Target, an XRE family transcriptional regulator from Burkholderiaceae (possibly a single domain of it): MKAAAAKGSSRLVETPHPGTFLRDHVLPGLTLSVSQAARDLGISRQTLHRILDGSTAITPEMATRLGVLAGLPPIFWLRIQCEYDLQRARVSLADALLRIPRRTLPHKIMKELGALNGR

Starting design, a 68-residue minibinder: SKEEIEKKINKILNKEFQKTKNILRKKYDKATSEEKRDKLLDAMFEAVMKLLKMKREVKEILEEIEKQ

In silico complex, binder last:
Amino acid sequence: MKAAAAKGSSRLVETPHPGTFLRDHVLPGLTLSVSQAARDLGISRQTLHRILDGSTAITPEMATRLGVLAGLPPIFWLRIQCEYDLQRARVSLADALLRIPRRTLPHKIMKELGALNGR
Amino acid sequence: SKEEIEKKINKILNKEFQKTKNILRKKYDKATSEEKRDKLLDAMFEAVMKLLKMKREVKEILEEIEKQ
């Protein structure tokens, strides 16, 4: 019978930068300090800080290292990076996107696909 | 204090996320099809978004209690 907290708790959750997600949620859950995480990952503390503060993207190499250390598969880390980047692109390109025309498959091609499926 | 309570709750949420992550990773490693692996990746993403939503809600609740 409790009214859902309709007043604002249903706000959309943005996809975080994977590095800040690692900093705020993953490393604390593993009880790893930044110093120990850098040592475990085989990188400098300075390099890790750039990742953790969200100023550097997760590369495929780093995603692979994180797949071992942190347990989320490499492709997951890259997916979060991709989703984060797409969110930012949509905001920064909002006006430009209005000028891009939509192009669709020619009707002839759609009919051919339907004929193959229908037969 | 509010900050200490929030920190303790977030620590619990982090540990629960680690348990969920471990379970999903084990299933992911055992999966034999791309379709099953994709579904498990979706579940991992959903677990992340749920964690973030819960932490935001905890913060909002604690702020409401402080204001009374």

The site is a largely hydrophobic patch of the target that includes Phe21, Leu72, Pro73, Phe76 and Ile80. His25 and Arg79 add polar side chains, and a loop running from Ser9 to Pro16 lies alongside. The binder meets this surface with two helices.

Every structure and every effect on binding here is computed, a judgment of a modelled interface with no measurement behind it. Each candidate makes one substitution in the current lead, which at first is the starting design.

## Candidate 1: L41M

What happens when Leu41, in the binder's second helix, becomes methionine?

Prediction: L41M ranks lower and is set aside. Leucine rests against the target's Ile75 and Phe76. Methionine keeps both and reaches Pro73, but the binder's Met44 loses touch with the target's Leu72. The longer chain may disturb its neighbor's packing by more than the added reach is worth.

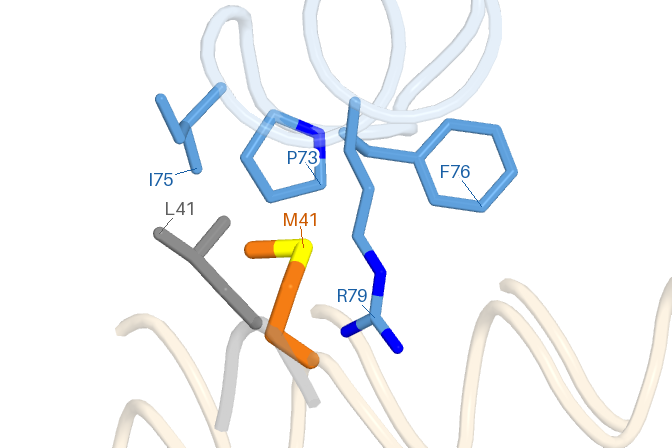
L41M beside the target's Pro73, Ile75 and Phe76, with the old side chain in gray, the new one in orange and target residues in blue. Dashes in these pictures mark polar contacts in a single prediction; some don't hold up in repeat predictions, and the text doesn't count them.

## Candidate 2: N14L

How does leucine compare with Asn14 in the binder's first helix?

Prediction: With N14L, predicted affinity decreases sharply, and the starting design remains the current lead. Asparagine lies against the target's His25, whereas the leucine variant cannot be placed reliably on the target at all. A small polar side chain may suit this spot, though there is no dependable structure to show why.

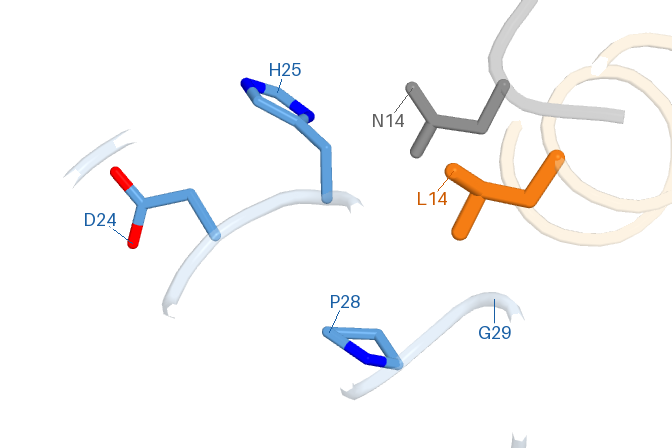
N14L near the target's Asp24, His25, Pro28 and Gly29.

## Candidate 3: F45M

What follows from exchanging the ring of the binder's Phe45 for methionine?

Prediction: F45M ranks higher and becomes the current lead. Phenylalanine touches the target's Thr15, Arg79 and Ile80. Methionine keeps Ile80 and trades the others for Phe76, while the binder's Leu52 slips off the target's Val13. A less bulky, nonaromatic side chain probably settles more easily against the hydrophobic patch.

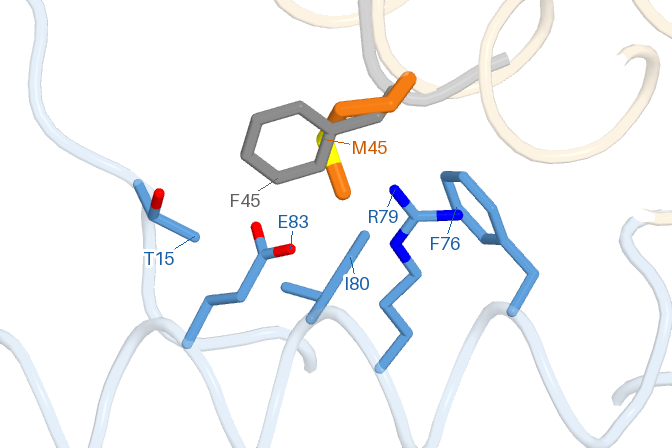
F45M among the target's Thr15, Phe76, Arg79 and Ile80.

## Candidate 4: F17M

Does the same exchange suit Phe17, in the binder's first helix?

Prediction: F17M ranks far lower, so phenylalanine stays. Its ring meets the target's Phe21, while methionine finds no lasting partner. The binder's Gln18 also leaves the target's Leu30, and Met44 leaves Leu72. The particular shape of the phenyl ring seems to help seat this helix, and a flexible chain does not reproduce it.

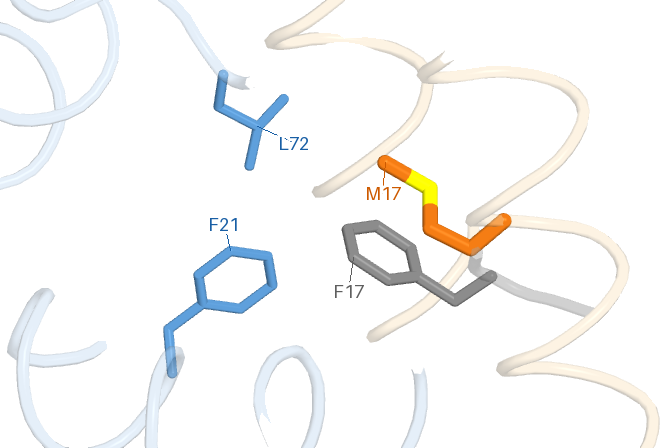
F17M with the target's Phe21 and Leu72.

## Candidate 5: V48M

What is the effect of lengthening the binder's Val48 to methionine?

Prediction: Predicted affinity increases greatly, and V48M joins F45M in the current lead. Valine touches the target's Phe21 and Phe76, and methionine holds both while extending to Ile80. The binder's Phe17 gains the target's Leu72 and Met45 gains Arg79, although Met44 loses Leu72. The longer nonpolar chain likely fills space that valine leaves empty at the heart of the interface.

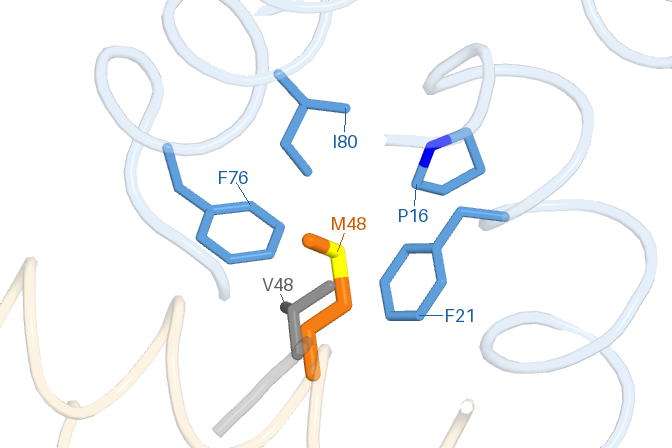
V48M among the target's Pro16, Phe21, Phe76 and Ile80.

## Candidate 6: N14K

How does the binder fare with a positive charge in place of Asn14?

Prediction: N14K ranks well below the current lead and is dropped. Lysine gives up asparagine's contact with the target's His25 and only grazes Pro28. The binder's Arg56 picks up the target's Leu12 and Val13, but Phe17 loses Leu72 and Gln18 loses Leu30. Since leucine also does poorly here, the position appears to depend on asparagine's compact, neutral, polar side chain.

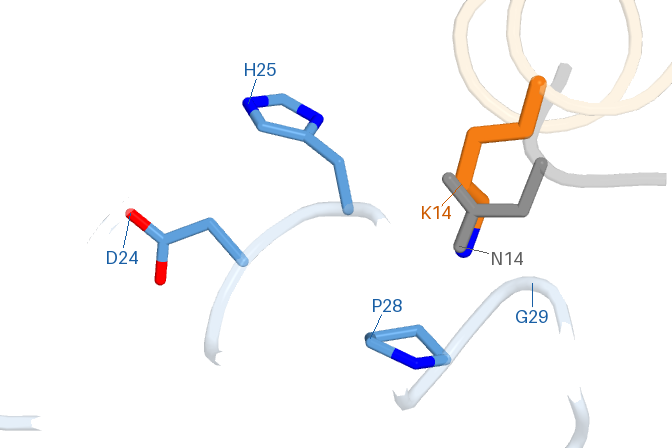
N14K near the target's Asp24, His25, Pro28 and Gly29.

## Candidate 7: L62V

What does shortening Leu62, late in the binder's second helix, do?

Prediction: L62V leaves the ranking essentially unchanged, and the current lead keeps leucine. Neither side chain makes sustained contact with the target. A conservative change away from the interface plausibly has little to act on.

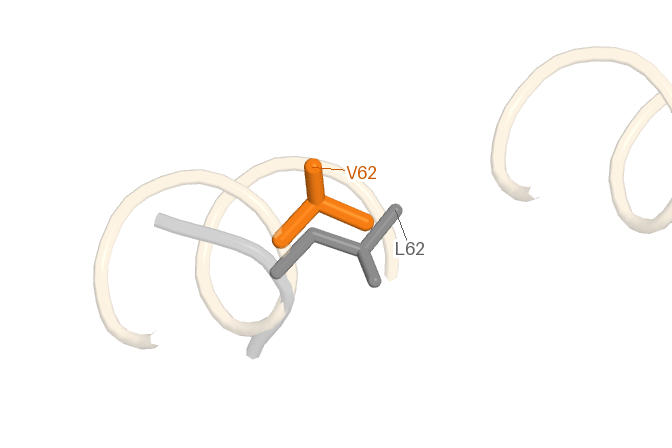
L62V, with the old binder laid onto the new pose and no target residue near enough to draw.

## Candidate 8: R25V

What happens when Arg25, in the binder's first helix, gives way to valine?

Prediction: Predicted affinity decreases, and R25V is not kept. Arginine hydrogen-bonds to the backbone of the target's Gly67 and Gly71 and lies against Gly71 and Pro73. Valine retains only a touch on Gly71, and the binder's Phe17 loses the target's Leu72. Exposed backbone carbonyls suit a long hydrogen-bond donor, so the loss probably reflects valine's lack of both reach and donor groups.

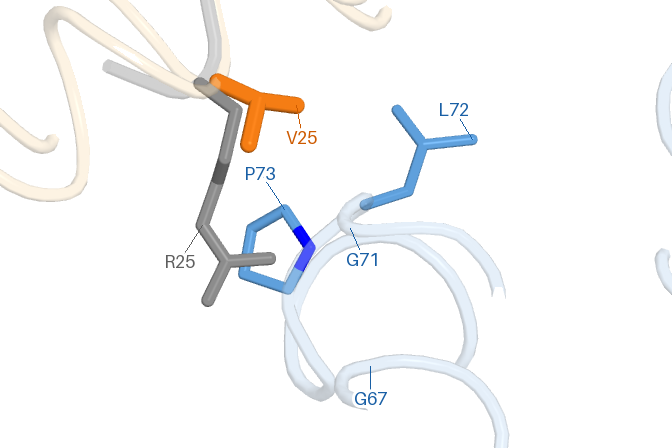
R25V beside the target's Gly67, Gly71, Leu72 and Pro73.

## Candidate 9: L52F

How does an aromatic ring perform in place of the binder's Leu52?

Prediction: L52F falls far down the ranking, so leucine remains. Leucine sits against the target's Pro16 and His25, but phenylalanine moves onto Phe21. New contacts follow, including a hydrogen bond from the binder's Lys55 to the backbone of the target's Asp24. However, the binder's Phe17 loses both Phe21 and Leu72, and Gln18 loses Leu30. The ring seems to shift the whole binder at the expense of the first helix.

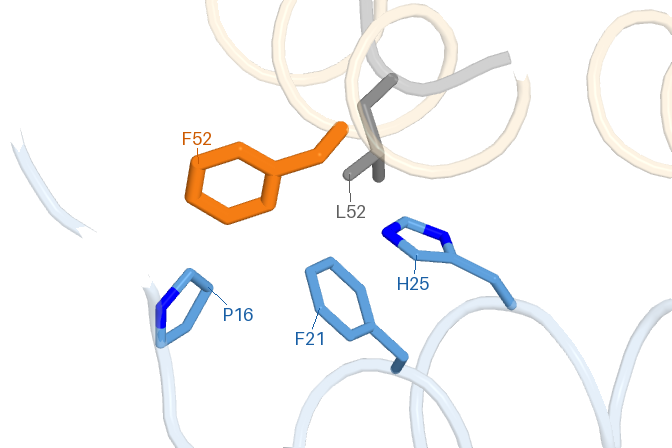
L52F with the target's Pro16, Phe21 and His25.

## Candidate 10: L51H

What results when the binder's Leu51 becomes histidine?

Prediction: A steep decrease in predicted affinity follows L51H, and the current lead stands. Leucine offers a nonpolar surface to the target's His25. With histidine, no trustworthy bound arrangement emerges. A polar side chain may be a poor replacement for that surface, though the details cannot be read from the model.

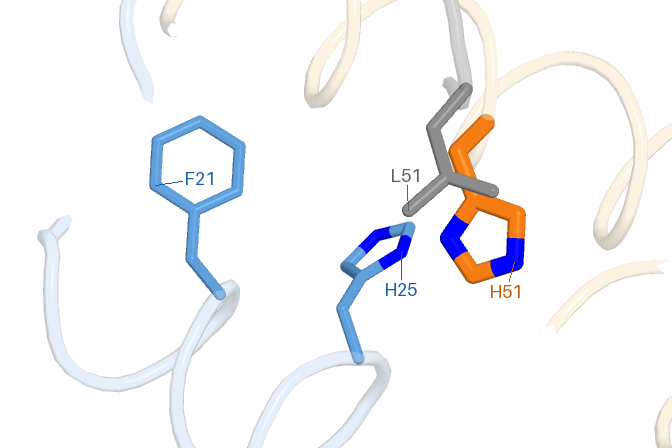
L51H beside the target's Phe21 and His25.

## Candidate 11: M48G

How does the design respond when the binder's Met48 becomes glycine?

Prediction: M48G ranks much lower, and methionine is retained. Methionine spans the target's Phe21, Phe76 and Ile80, and without it the binder's placement becomes uncertain. Glycine would leave a cavity and also tends to destabilize helices. The order of methionine, then valine, then glycine suggests that filling this space matters.

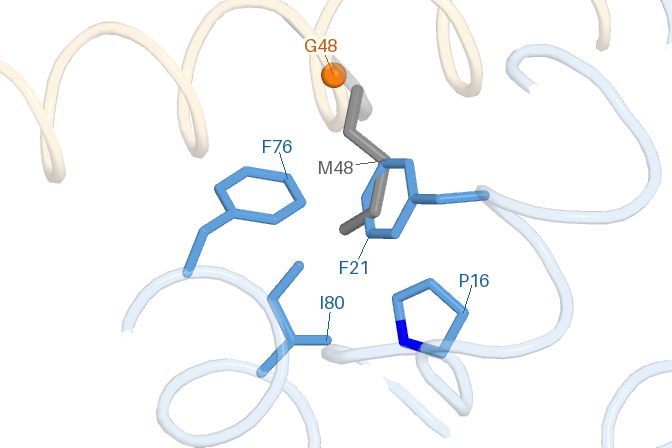
M48G among the target's Pro16, Phe21, Phe76 and Ile80.

## Candidate 12: M45V

What changes if the binder's Met45 is shortened to valine?

Prediction: M45V ranks about level with the current lead, which keeps methionine. Valine touches the same target residues, Phe76, Arg79 and Ile80, and the binder's Met44 regains the target's Leu72. Given the earlier result against phenylalanine, this position seems to prefer a modest nonaromatic hydrophobic group, with exact length mattering little.

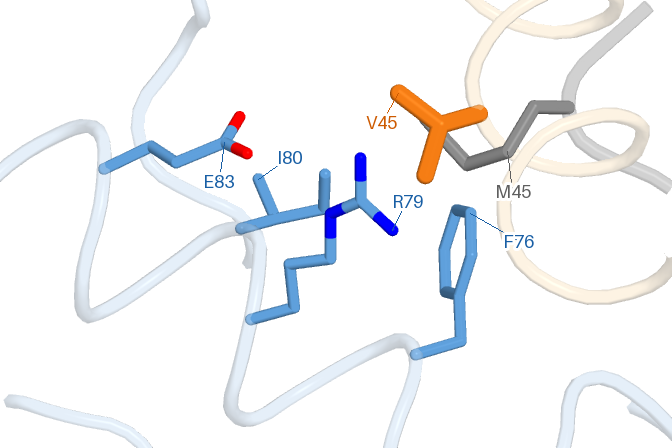
M45V with the target's Phe76, Arg79 and Ile80.

## Candidate 13: L51D

What does a negative charge do in place of the binder's Leu51?

Prediction: L51D ranks far lower and is discarded. Aspartate replaces leucine's packing against the target's His25 with a hydrogen bond, and the binder's Asp38 forms a salt bridge with the target's Arg79. Yet the first helix loosens: Phe17 loses the target's Leu72, Gln18 loses Leu30, and Arg25 loses its bond to Gly67. As with histidine, polar chemistry apparently cannot make up for leucine's nonpolar fit.

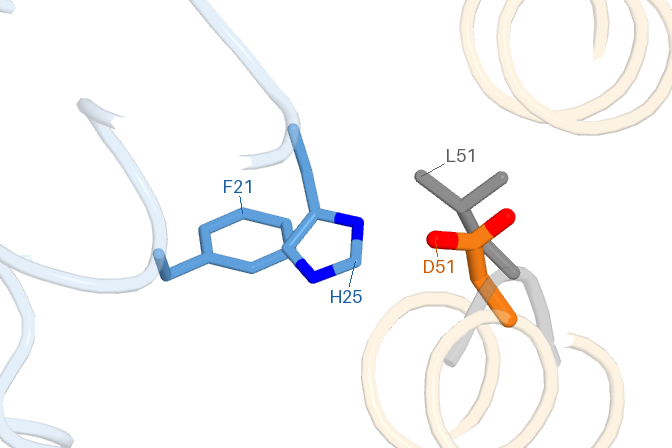
L51D beside the target's Phe21 and His25.

## Candidate 14: M49Y

How does tyrosine compare with the binder's Met49?

Prediction: Predicted affinity increases with M49Y, which is carried into the current lead. Methionine only brushes the target's Val13 and Glu14. Tyrosine lies against Arg11, Val13 and Thr15 and hydrogen-bonds to Thr15, while the binder's Lys21 gains the target's Gly71. A broad ring with a polar tip likely suits this loop, which offers both nonpolar surface and hydrogen-bond partners.

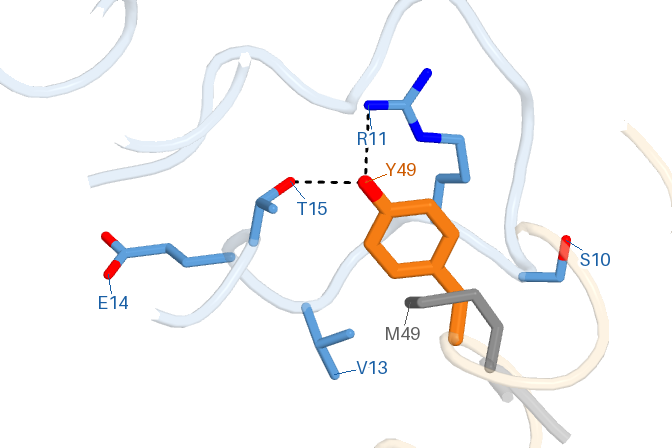
M49Y along the target's Arg11, Val13, Glu14 and Thr15.

## Candidate 15: M44H

What happens when histidine takes the place of the binder's Met44?

Prediction: M44H brings a large decrease in predicted affinity and is not adopted. Methionine nestles against the target's Pro73 and Phe76, whereas the histidine variant yields no reliable complex. Burying a rigid polar ring against these nonpolar residues is probably costly, although no contacts are available to confirm it.

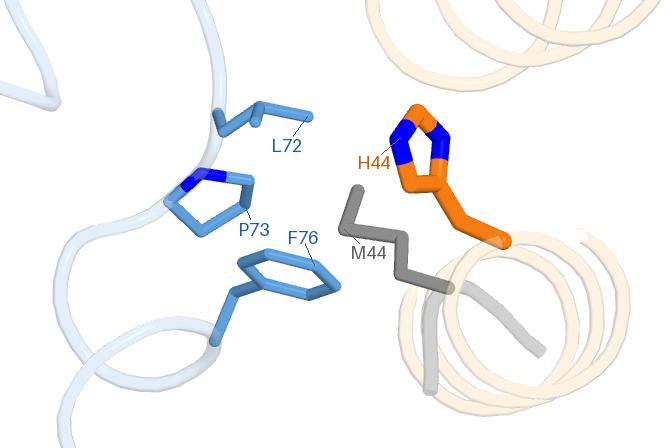
M44H near the target's Leu72, Pro73 and Phe76.

## Candidate 16: F17W

What is the effect of enlarging the binder's Phe17 to tryptophan?

Prediction: F17W ranks far below the current lead, so phenylalanine stays. Tryptophan touches the same target residues, Phe21 and Leu72, but the binder's Gln18 loses Leu30, Lys21 loses Gly71 and Tyr49 loses Val13. The larger ring may wedge the surfaces apart. Together with the methionine result, this points to a space closely matched to phenylalanine.

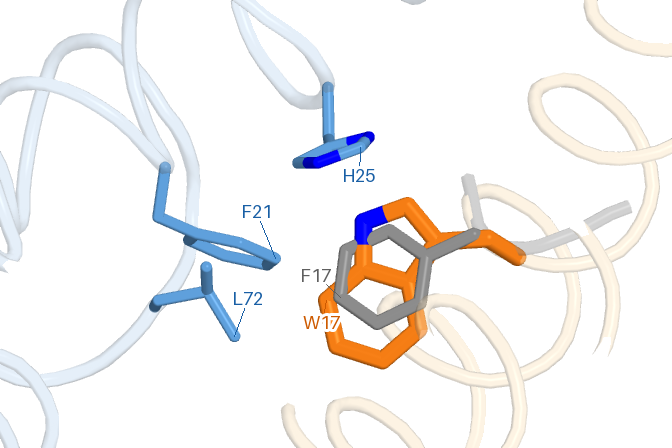
F17W with the target's Phe21, His25 and Leu72.

## What the target wants

The best design overall is candidate 14, which carries F45M, V48M and M49Y. It ranks far higher than the starting design, and its interface is modelled with confidence.

Final sequence: SKEEIEKKINKILNKEFQKTKNILRKKYDKATSEEKRDKLLDAMMEAMYKLLKMKREVKEILEEIEKQ

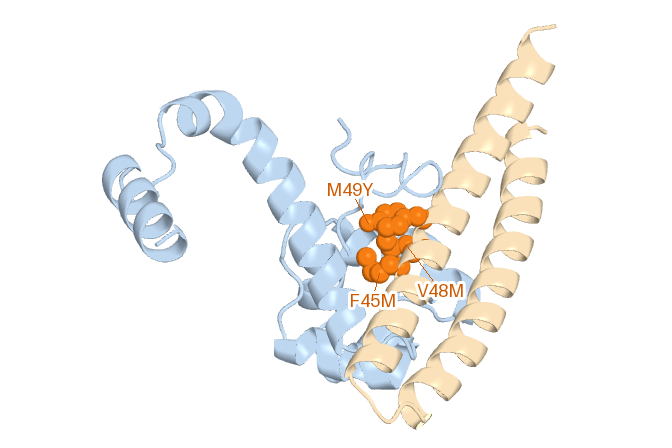
The whole final complex, with the target in pale blue, the binder in pale orange and side chains that differ from the start as orange spheres.

The predictions favor a closely fitted hydrophobic center. The binder's Met48 supplies a long, flexible chain across the target's Phe21, Phe76 and Ile80, with methionine or valine beside it at position 45. Phe17 provides a ring of suitable size against the target's Phe21 and Leu72. The binder's Leu41, Met44, Leu51 and Leu52 complete the nonpolar face, each preferred to the alternatives tried.

Around that center, the predictions favor specific polar groups on the binder: compact Asn14 beside the target's His25, long Arg25 reaching the backbone of Gly67 and Gly71, and Tyr49 covering the loop at Thr15. The binder's Asp42 also pairs with the target's Arg79, and Lys55 with His25, though neither is varied here.

The predictions argue against emptying position 48, putting polar side chains at 44 or 51, adding bulk at 17 or 52, and replacing Asn14 with leucine or lysine. A new contact or hydrogen bond is not enough by itself, and the favored designs keep both helices seated on the target.